Stepwise mutation of a nanobody against a PIN domain-containing protein

Target, a PIN domain-containing protein from Lentisphaerota: MKLLVGTDILIDVALDRMPFSNDASLLLDKLEMRQADGFIAWHSLSNLYYICSSSVHDRKLKGYIKELLLFLSVSETTTKDAIHALDLNVGDFEDAMQISAAISCKADYMVTRNIRDFKHSPVPAYLPGEMIGIIDRNL

Starting nanobody, numbered sequentially along the chain: QVQLVESGGGLVQPGGSLRLSCAASRSVLFSTTMGWYRQAPGKERESVASHRYLQDPEYADSVKGRFTISRDNAKNTVYLQMNSLKPEDTAVYYCTTYMHRTKEYSWGQGTQVTVSS

Co-folded model of the target and the binder:
């Protein structure tokens, strides 16, 4: 089972954004245990760093990214995928780029807190708590 | 359920050092706060050190500058490096995890640290 992890999930863990970090943190532990195959969009790393750098020291933030990449794979995307993202009917272009990344890695699901923004995604999106339930049932 | 196994306790002279280890039975890197508590004879159990992933470690005032919590994520192990030990550090030291989603603690069985001449 392939899962594209939304940028917001990574930020929730990095900043410990309660109550959202509870489910997000458990989801990352399950992906580290290889209970599903986790993917991220390339640009999500840039947004994660940019958003978190005022609150998390550079060394710690780069350490977090390095630890994520031990078990999360970056979805392979090219110019074609960026053009595809421009054609998606999604109000937030950063979200469109995540959807295009999910399509490129053939993700079965996306996980995000902002499921409303992904309602037109060809890859179904779930809340972290719902995704934990799906993972647990497939074990 | 996480199982925790402490090691590294013992008898040392004042000014000495010990390193406590706590191995967890599975990965809990992102979802827990790991830490150390201690209980001296006739006293209540108290927090010594704790670490929430990506946050700064927290220490009791009585141990700041002398004790350091650290972890080896690949081994699911947390450490307490105790330097400049004093007789008042004599206690049973317990490794803990606090699971934020369930608000539940898991505890080790404890390891004795005795600081005496």
């Amino acid at each position: 089972m392939k899962l594209l992890v939304g940028t917001d999930i990574l930020i929730d863990v990095a900043l410990d954004r309660m109550p959202f970090s509870n489910d997000a943190s458990l989801l990352l532990d399950k992906l580290e245990m290889r209970q599903a195959d986790g993917f991220i969009a390339w640009h999500s790393l840039s947004n994660l760093y940019y958003i978190c750098s005022s609150s998390v020291h550079d060394r710690k933030l780069k350490g977090y990214i390095k630890e994520l990449l031990l078990f999360l794979s970056v979805s392979e995307t090219t110019t074609k995928d960026a053009i595809h993202a421009l054609d998606l009917n999604v109000g937030d272009f950063e979200d469109a780029m995540q959807i295009s990344a999910a399509i490129s890695c053939k993700a079965d699901y996306m996980v995000t807190r902002n499921i409303r923004d992904f309602k037109h995604s060809p890859v179904p999106a779930y809340l972290p708590g719902e995704m934990i339930g799906i993972i647990d049932r497939n074990l | 359920q996480v199982q925790l196994v402490e090691s590294g306790g013992g008898l040392v002279q004042p000014g000495g050092s010990l390193r406590l280890s706590c191995a967890a039975s599975r990965s809990v890197l992102f979802s827990t706060t790991m830490g150390w508590y201690r209980q001296a004879p006739g006293k209540e159990r108290e927090s010594v050190a704790s670490h929430r992933y990506l946050q700064d470690p927290e220490y009791a005032d009585s141990v700041k500058g002398r004790f350091t919590i650290s972890r080896d994520n690949a081994k699911n192990t947390v450490y307490l490096q105790m330097n400049s030990l004093k007789p008042e550090d004599t206690a049973v030291y317990y490794c803990t995890t606090y699971m934020h989603r369930t608000k539940e603690y898991s505890w080790g069985q404890g390891t004795q640290v005795t600081v005496s001449s």

All structures and outcomes described here are computed predictions, not experimental measurements.

Step 1. After mutation of glutamine 55 to histidine in CDR2, the modelled interface is plausibly more stable. Gln55 only grazes the target's Ala14, Asp16 and Lys60, whereas His55 packs against Asp16, a loop residue. The compact, polar ring probably settles beside this acid better than a flexible amide does. The variant becomes the parent sequence.

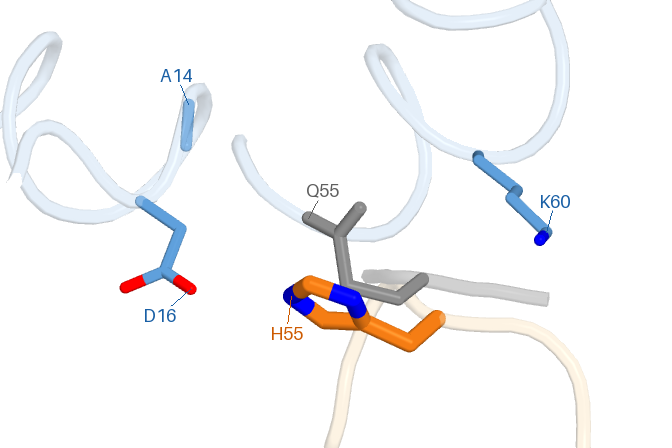
Glutamine 55 to histidine beside the target's Ala14, Asp16 and Lys60, with the old side chain gray, the new one orange and target residues blue. Here and below, any dashes link polar atoms that lie close in one sampled model; the discussion ignores those that don't recur across predictions.

Step 2. Mutating tyrosine 53 to phenylalanine in CDR2 is predicted to leave the stability of the complex about unchanged. Tyr53 rests on the target's helical Tyr64, and Phe53 keeps that contact while also meeting Glu67. The shared ring appears to matter more than the hydroxyl. The parent sequence retains Tyr53.

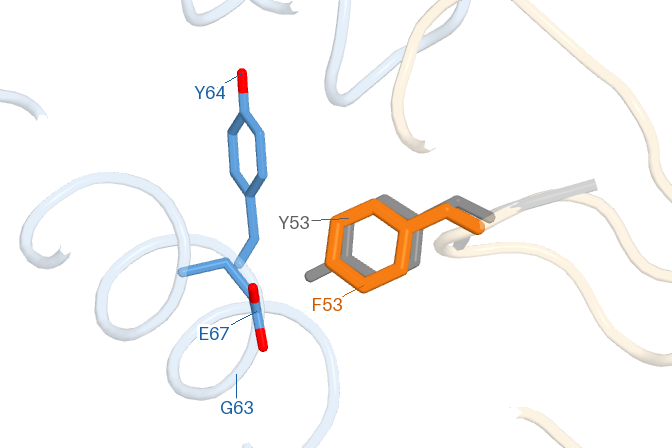
Tyrosine 53 to phenylalanine, with the target's Gly63, Tyr64 and Glu67.

Step 3. Arginine 101 to phenylalanine, in CDR3, is predicted to reduce affinity. Arg101 forms a salt bridge with the target's Asp23 and packs against Asn22 and Leu26 on the same helix. Phe101 keeps only the Leu26 contact, so the likely cost is leaving Asp23 without a polar partner. The mutation is dropped.

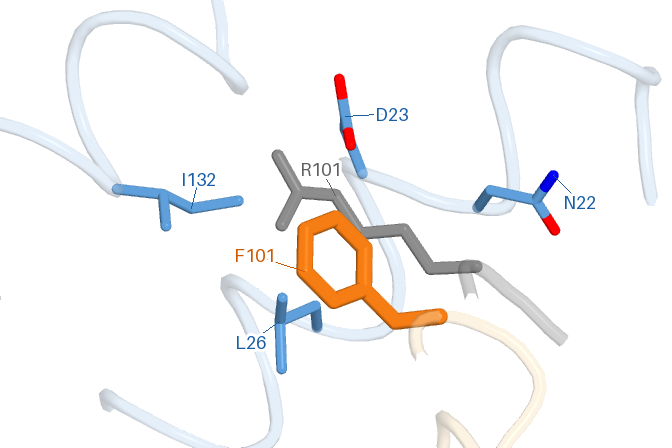
Arginine 101 to phenylalanine, with the target's Asn22, Asp23, Leu26 and Ile132.

Step 4. With valine 28 mutated to tyrosine in CDR1, the computed interface is plausibly more stable. Val28 hardly reaches the target's Asp29, while Tyr28 lies against both Asp29 and Met33, although the binder's Ser27 stops packing on the target's Glu32. A flat ring with a polar tip may fit this partly charged helical surface better than a short, branched side chain. Tyr28 joins His55 in the parent sequence.

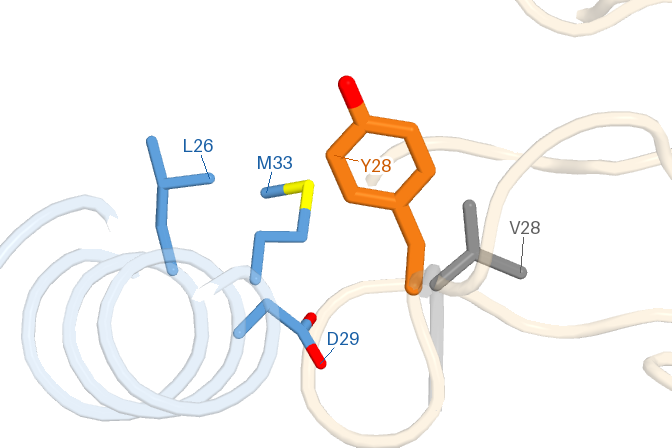
Valine 28 to tyrosine, with the target's Leu26, Asp29 and Met33.

Step 5. Methionine 99 to leucine and arginine 101 to asparagine, both in CDR3, together destabilize the modelled complex. Neither side chain at position 99 holds a steady contact with the target. Asn101 stays against the target's Leu26 but replaces the Asp23 salt bridge with a hydrogen bond. This step alone cannot assign the loss to either mutation, and neither is kept.

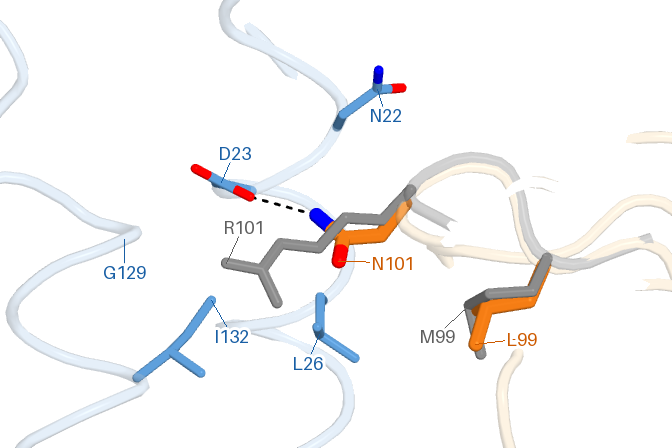
Arginine 101 to asparagine and methionine 99 to leucine, with the target's Asn22, Asp23 and Leu26.

Step 6. Tyrosine 28 to phenylalanine in CDR1, combined with histidine 100 to asparagine in CDR3, lowers predicted affinity. Tyr28 packs on the target's Asp29 and Met33, but Phe28 only brushes them. Position 100 stays at the fringe of the target's Asn22 with either side chain. The hydroxyl may help seat the ring, though its role is not isolated here. The parent sequence stands.

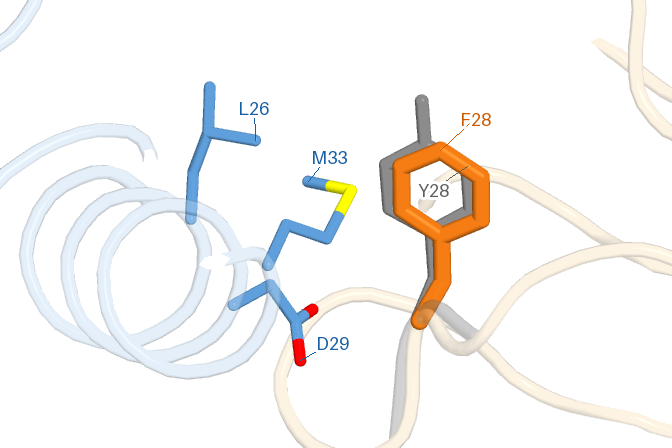
Tyrosine 28 to phenylalanine, with the target's Leu26, Asp29 and Met33.

Step 7. After the CDR1 mutations serine 27 to alanine and leucine 29 to serine, the predicted interface is plausibly less stable. Ala27 loses the hydrogen bond from Ser27 to the target's Glu32 and only skims Met33. Ser29 keeps the backbone hydrogen bond to the target's Asp29 and bonds to Glu32 itself, but gives up the packing of Leu29 on Glu67. The binder's Tyr53 and His55 also gain hydrogen bonds, to the target's Glu67 and Asp16 respectively. The added bonds apparently do not offset what is lost, and both mutations are discarded.

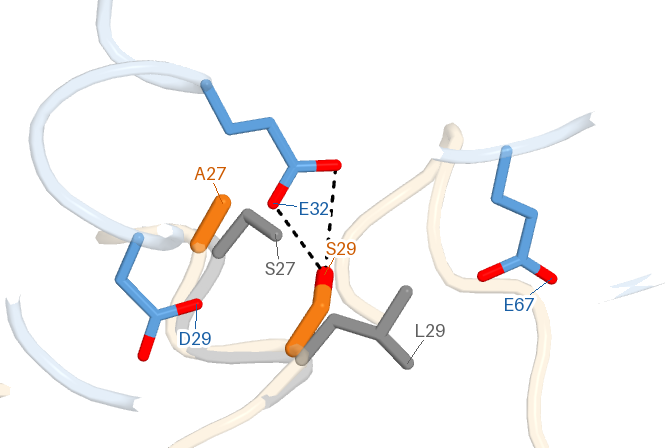
Leucine 29 to serine and serine 27 to alanine, with the target's Asp29, Glu32 and Glu67.

Step 8. Serine 27 to tyrosine with serine 31 to valine, both in CDR1, is predicted to destabilize the complex greatly. Tyr27 forfeits the hydrogen bond to the target's Glu32 and has little contact with Met33. Val31 still packs on the target's Ser25 and Leu26 and bonds to Asp29 through its backbone, but has no hydroxyl for the side-chain bond to that acid. The binder's Phe30 also loses its backbone bond to the target's Ser25 and its contact with Leu68, while the binder's Leu54 leaves the target's Ala14. The pair seems to unseat CDR1 and is not adopted.

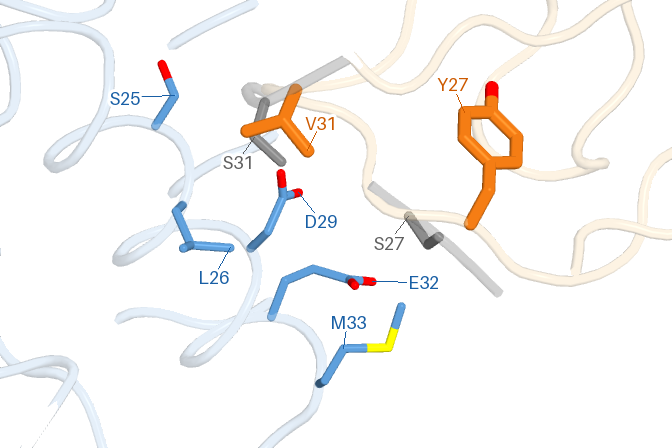
Serine 31 to valine and serine 27 to tyrosine, with the target's Ser25, Leu26, Asp29, Glu32 and Met33.

Step 9. Arginine 26 to lysine with threonine 32 to glycine, again in CDR1, enhances predicted affinity. Arg26 packs on the target's Met33, whereas Lys26 has no lasting contact, and position 32 has none before or after. The binder's framework residue Asn73 gains a hydrogen bond to the target's Glu67, while the binder's Tyr28 and Leu54 lose their packing on the target's Met33 and Ala14. These contacts do not readily explain the gain, although glycine may let the loop adjust its shape. Both mutations enter the parent sequence.

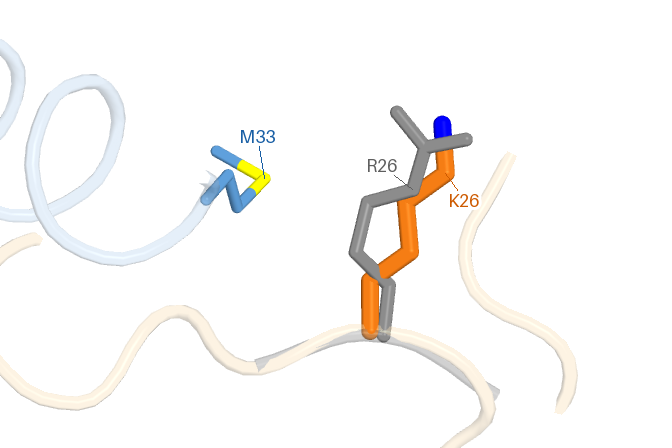
Arginine 26 to lysine, with the target's Met33.

Step 10. Following mutation of tyrosine 98 to phenylalanine in CDR3, the modelled interface is plausibly as stable as before. Neither ring engages the target consistently, which probably explains why the hydroxyl makes little difference. Tyr98 stays.

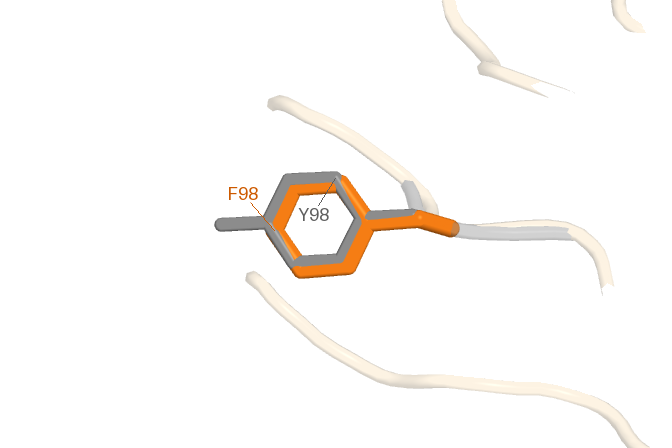
Tyrosine 98 to phenylalanine, with no target residue close enough to be drawn.

Step 11. Tyrosine 28 to threonine in CDR1 and arginine 101 to tyrosine in CDR3 together destabilize the predicted complex markedly. Thr28 scarcely meets the target's Asp29, on which Tyr28 packs, and Tyr101 keeps the target's Leu26 but loses the Asp23 salt bridge. New packing by the binder's Lys26 on the target's Met33, and by the binder's Asn73 on the target's Glu67, does not compensate. Both mutations may contribute, as steps 3 and 4 suggest, and neither is carried forward.

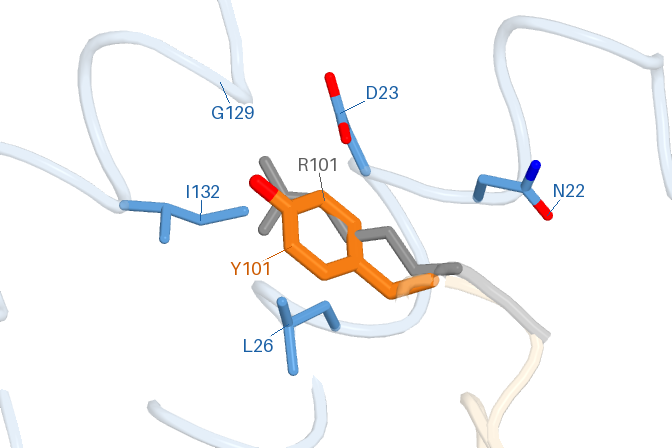
Arginine 101 to tyrosine, with the target's Asn22, Asp23 and Leu26.

Step 12. Arginine 101 to asparagine, on its own, is roughly neutral for predicted affinity. Asn101 exchanges the salt bridge for a hydrogen bond to the target's Asp23 and packs against Asn22 and Leu26. Set beside the phenylalanine of step 3, this suggests that Asp23 needs a polar partner but not necessarily a charged one. The parent sequence keeps Arg101.

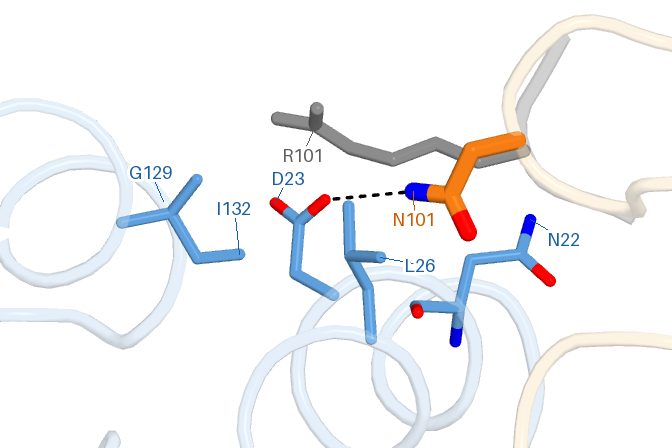
Arginine 101 to asparagine, with the target's Asn22, Asp23 and Leu26.

Step 13. After methionine 99 to leucine alone, the computed interface is plausibly about as stable as that of the parent sequence. Neither side chain stays in contact with the target. Each mutation of step 5 is thus tolerated singly, so the earlier loss may reflect their combination or the different parent sequence at that step. Met99 is retained.

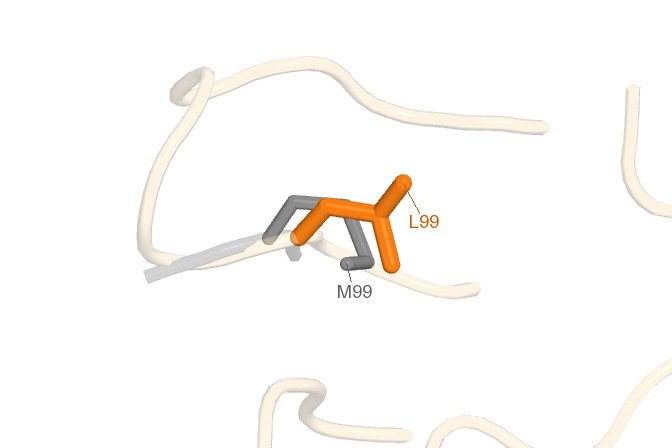
Methionine 99 to leucine, with no target residue near enough to be shown.

Step 14. Serine 31 to asparagine in CDR1, paired with arginine 101 to tyrosine in CDR3, strongly destabilizes the modelled complex. Asn31 preserves the packing on the target's Ser25 and Leu26 and the backbone bond to Asp29, but despite being polar it does not reproduce the side-chain bond of Ser31. Tyr101 packs on the target's Asp23 and Leu26 without a salt bridge. Losing polar links to both aspartates is a likely cause, though the share of each is unknown. The pair is set aside.

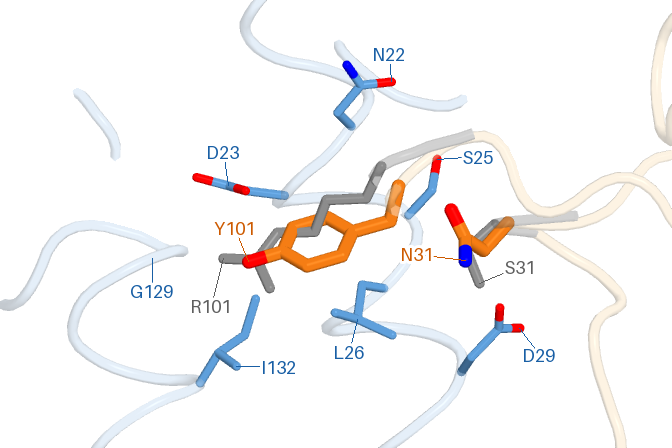
Serine 31 to asparagine and arginine 101 to tyrosine, with the target's Asp23, Ser25, Leu26 and Asp29.

Step 15. Tyrosine 28 to tryptophan, in CDR1, is predicted to reduce affinity. Trp28 extends the packing from the target's Asp29 to Leu26 and Met33, and the binder's Leu54 regains the target's Ala14. The broader contact does not account for the decline, which may mean that shape and polarity count for more here than size. Tyr28 remains.

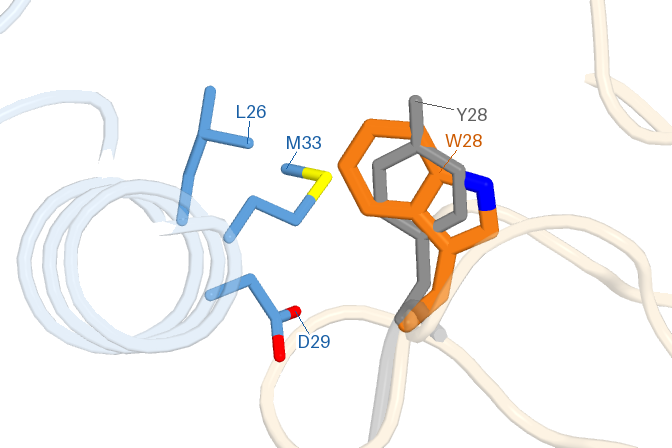
Tyrosine 28 to tryptophan, with the target's Leu26, Asp29 and Met33.

Step 16. With phenylalanine 30 mutated to leucine in CDR1, the predicted interface is plausibly far less stable. Phe30 sits among the target's Ser25, Leu28, Asp29, Tyr64, Leu68 and Phe71, with backbone hydrogen bonds to Ser25 and Asp29. Leu30 picks up the target's Val13 but loses Tyr64, Leu68, Phe71 and the bond to Ser25. Renewed packing of the binder's Tyr28 and Leu54 on the target's Met33 and Ala14 does not make up for this. Leucine seems too small to span this largely hydrophobic pocket between helices, and Phe30 is kept.

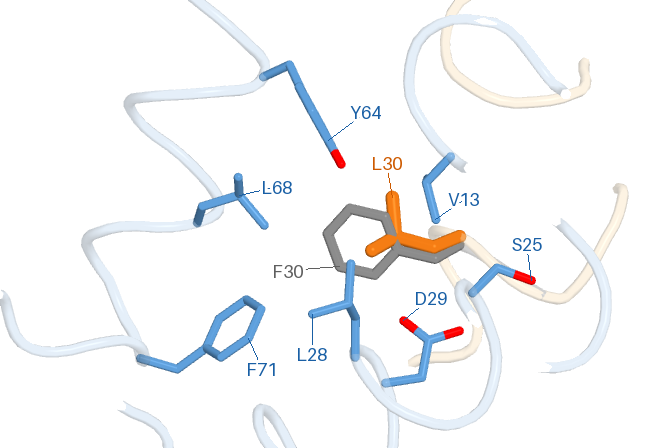
Phenylalanine 30 to leucine, with the target's Val13, Ser25, Leu28, Asp29, Tyr64, Leu68 and Phe71.

The best design is the parent sequence from step 9, carrying Lys26, Tyr28, Gly32 and His55. It is predicted to be far better than the starting nanobody, and its interface is modelled with confidence.

Final nanobody: QVQLVESGGGLVQPGGSLRLSCAASKSYLFSGTMGWYRQAPGKERESVASHRYLHDPEYADSVKGRFTISRDNAKNTVYLQMNSLKPEDTAVYYCTTYMHRTKEYSWGQGTQVTVSS

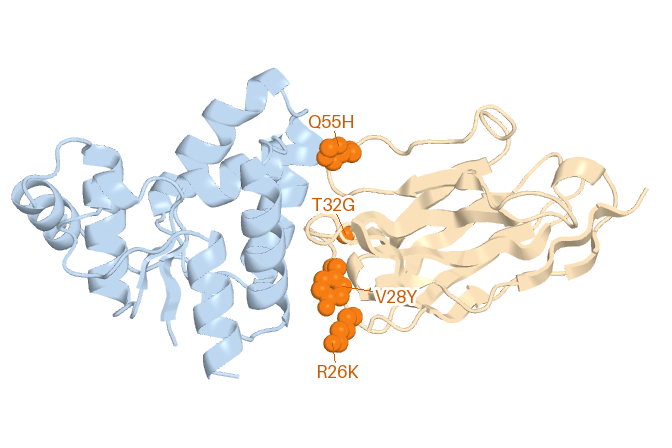
The whole final complex, with the target pale blue, the binder pale orange and the side chains that differ from the start as orange spheres.

The predictions favor a binder anchored by CDR1. Phenylalanine at position 30 fills the pocket lined by the target's Leu28, Tyr64, Leu68 and Phe71, while the backbone of binder residues 29 to 31 bonds to the target's Asp29. Serine at 31 adds a hydroxyl bond to that acid, tyrosine at 28 packs against it, and leucine at 29 rests on the target's Glu67.

In CDR2, they favor an aromatic ring at 53 on the target's Tyr64 and histidine at 55 against the target's Asp16. The binder's Leu54 also packs on Tyr64, its Arg52 and Asp56 pair with the target's Asp16 and Lys60, and its framework Asn73 bonds to Glu67, although none of these is varied here. In CDR3, position 101 needs a polar partner for the target's Asp23, such as arginine or asparagine, while positions 98 and 99 tolerate conservative single mutations.

The predictions disfavor leucine at binder position 30, tryptophan at 28 and an aromatic ring at 101. Replacing Ser27, Leu29 or Ser31 also looks risky, though the evidence comes only from paired mutations.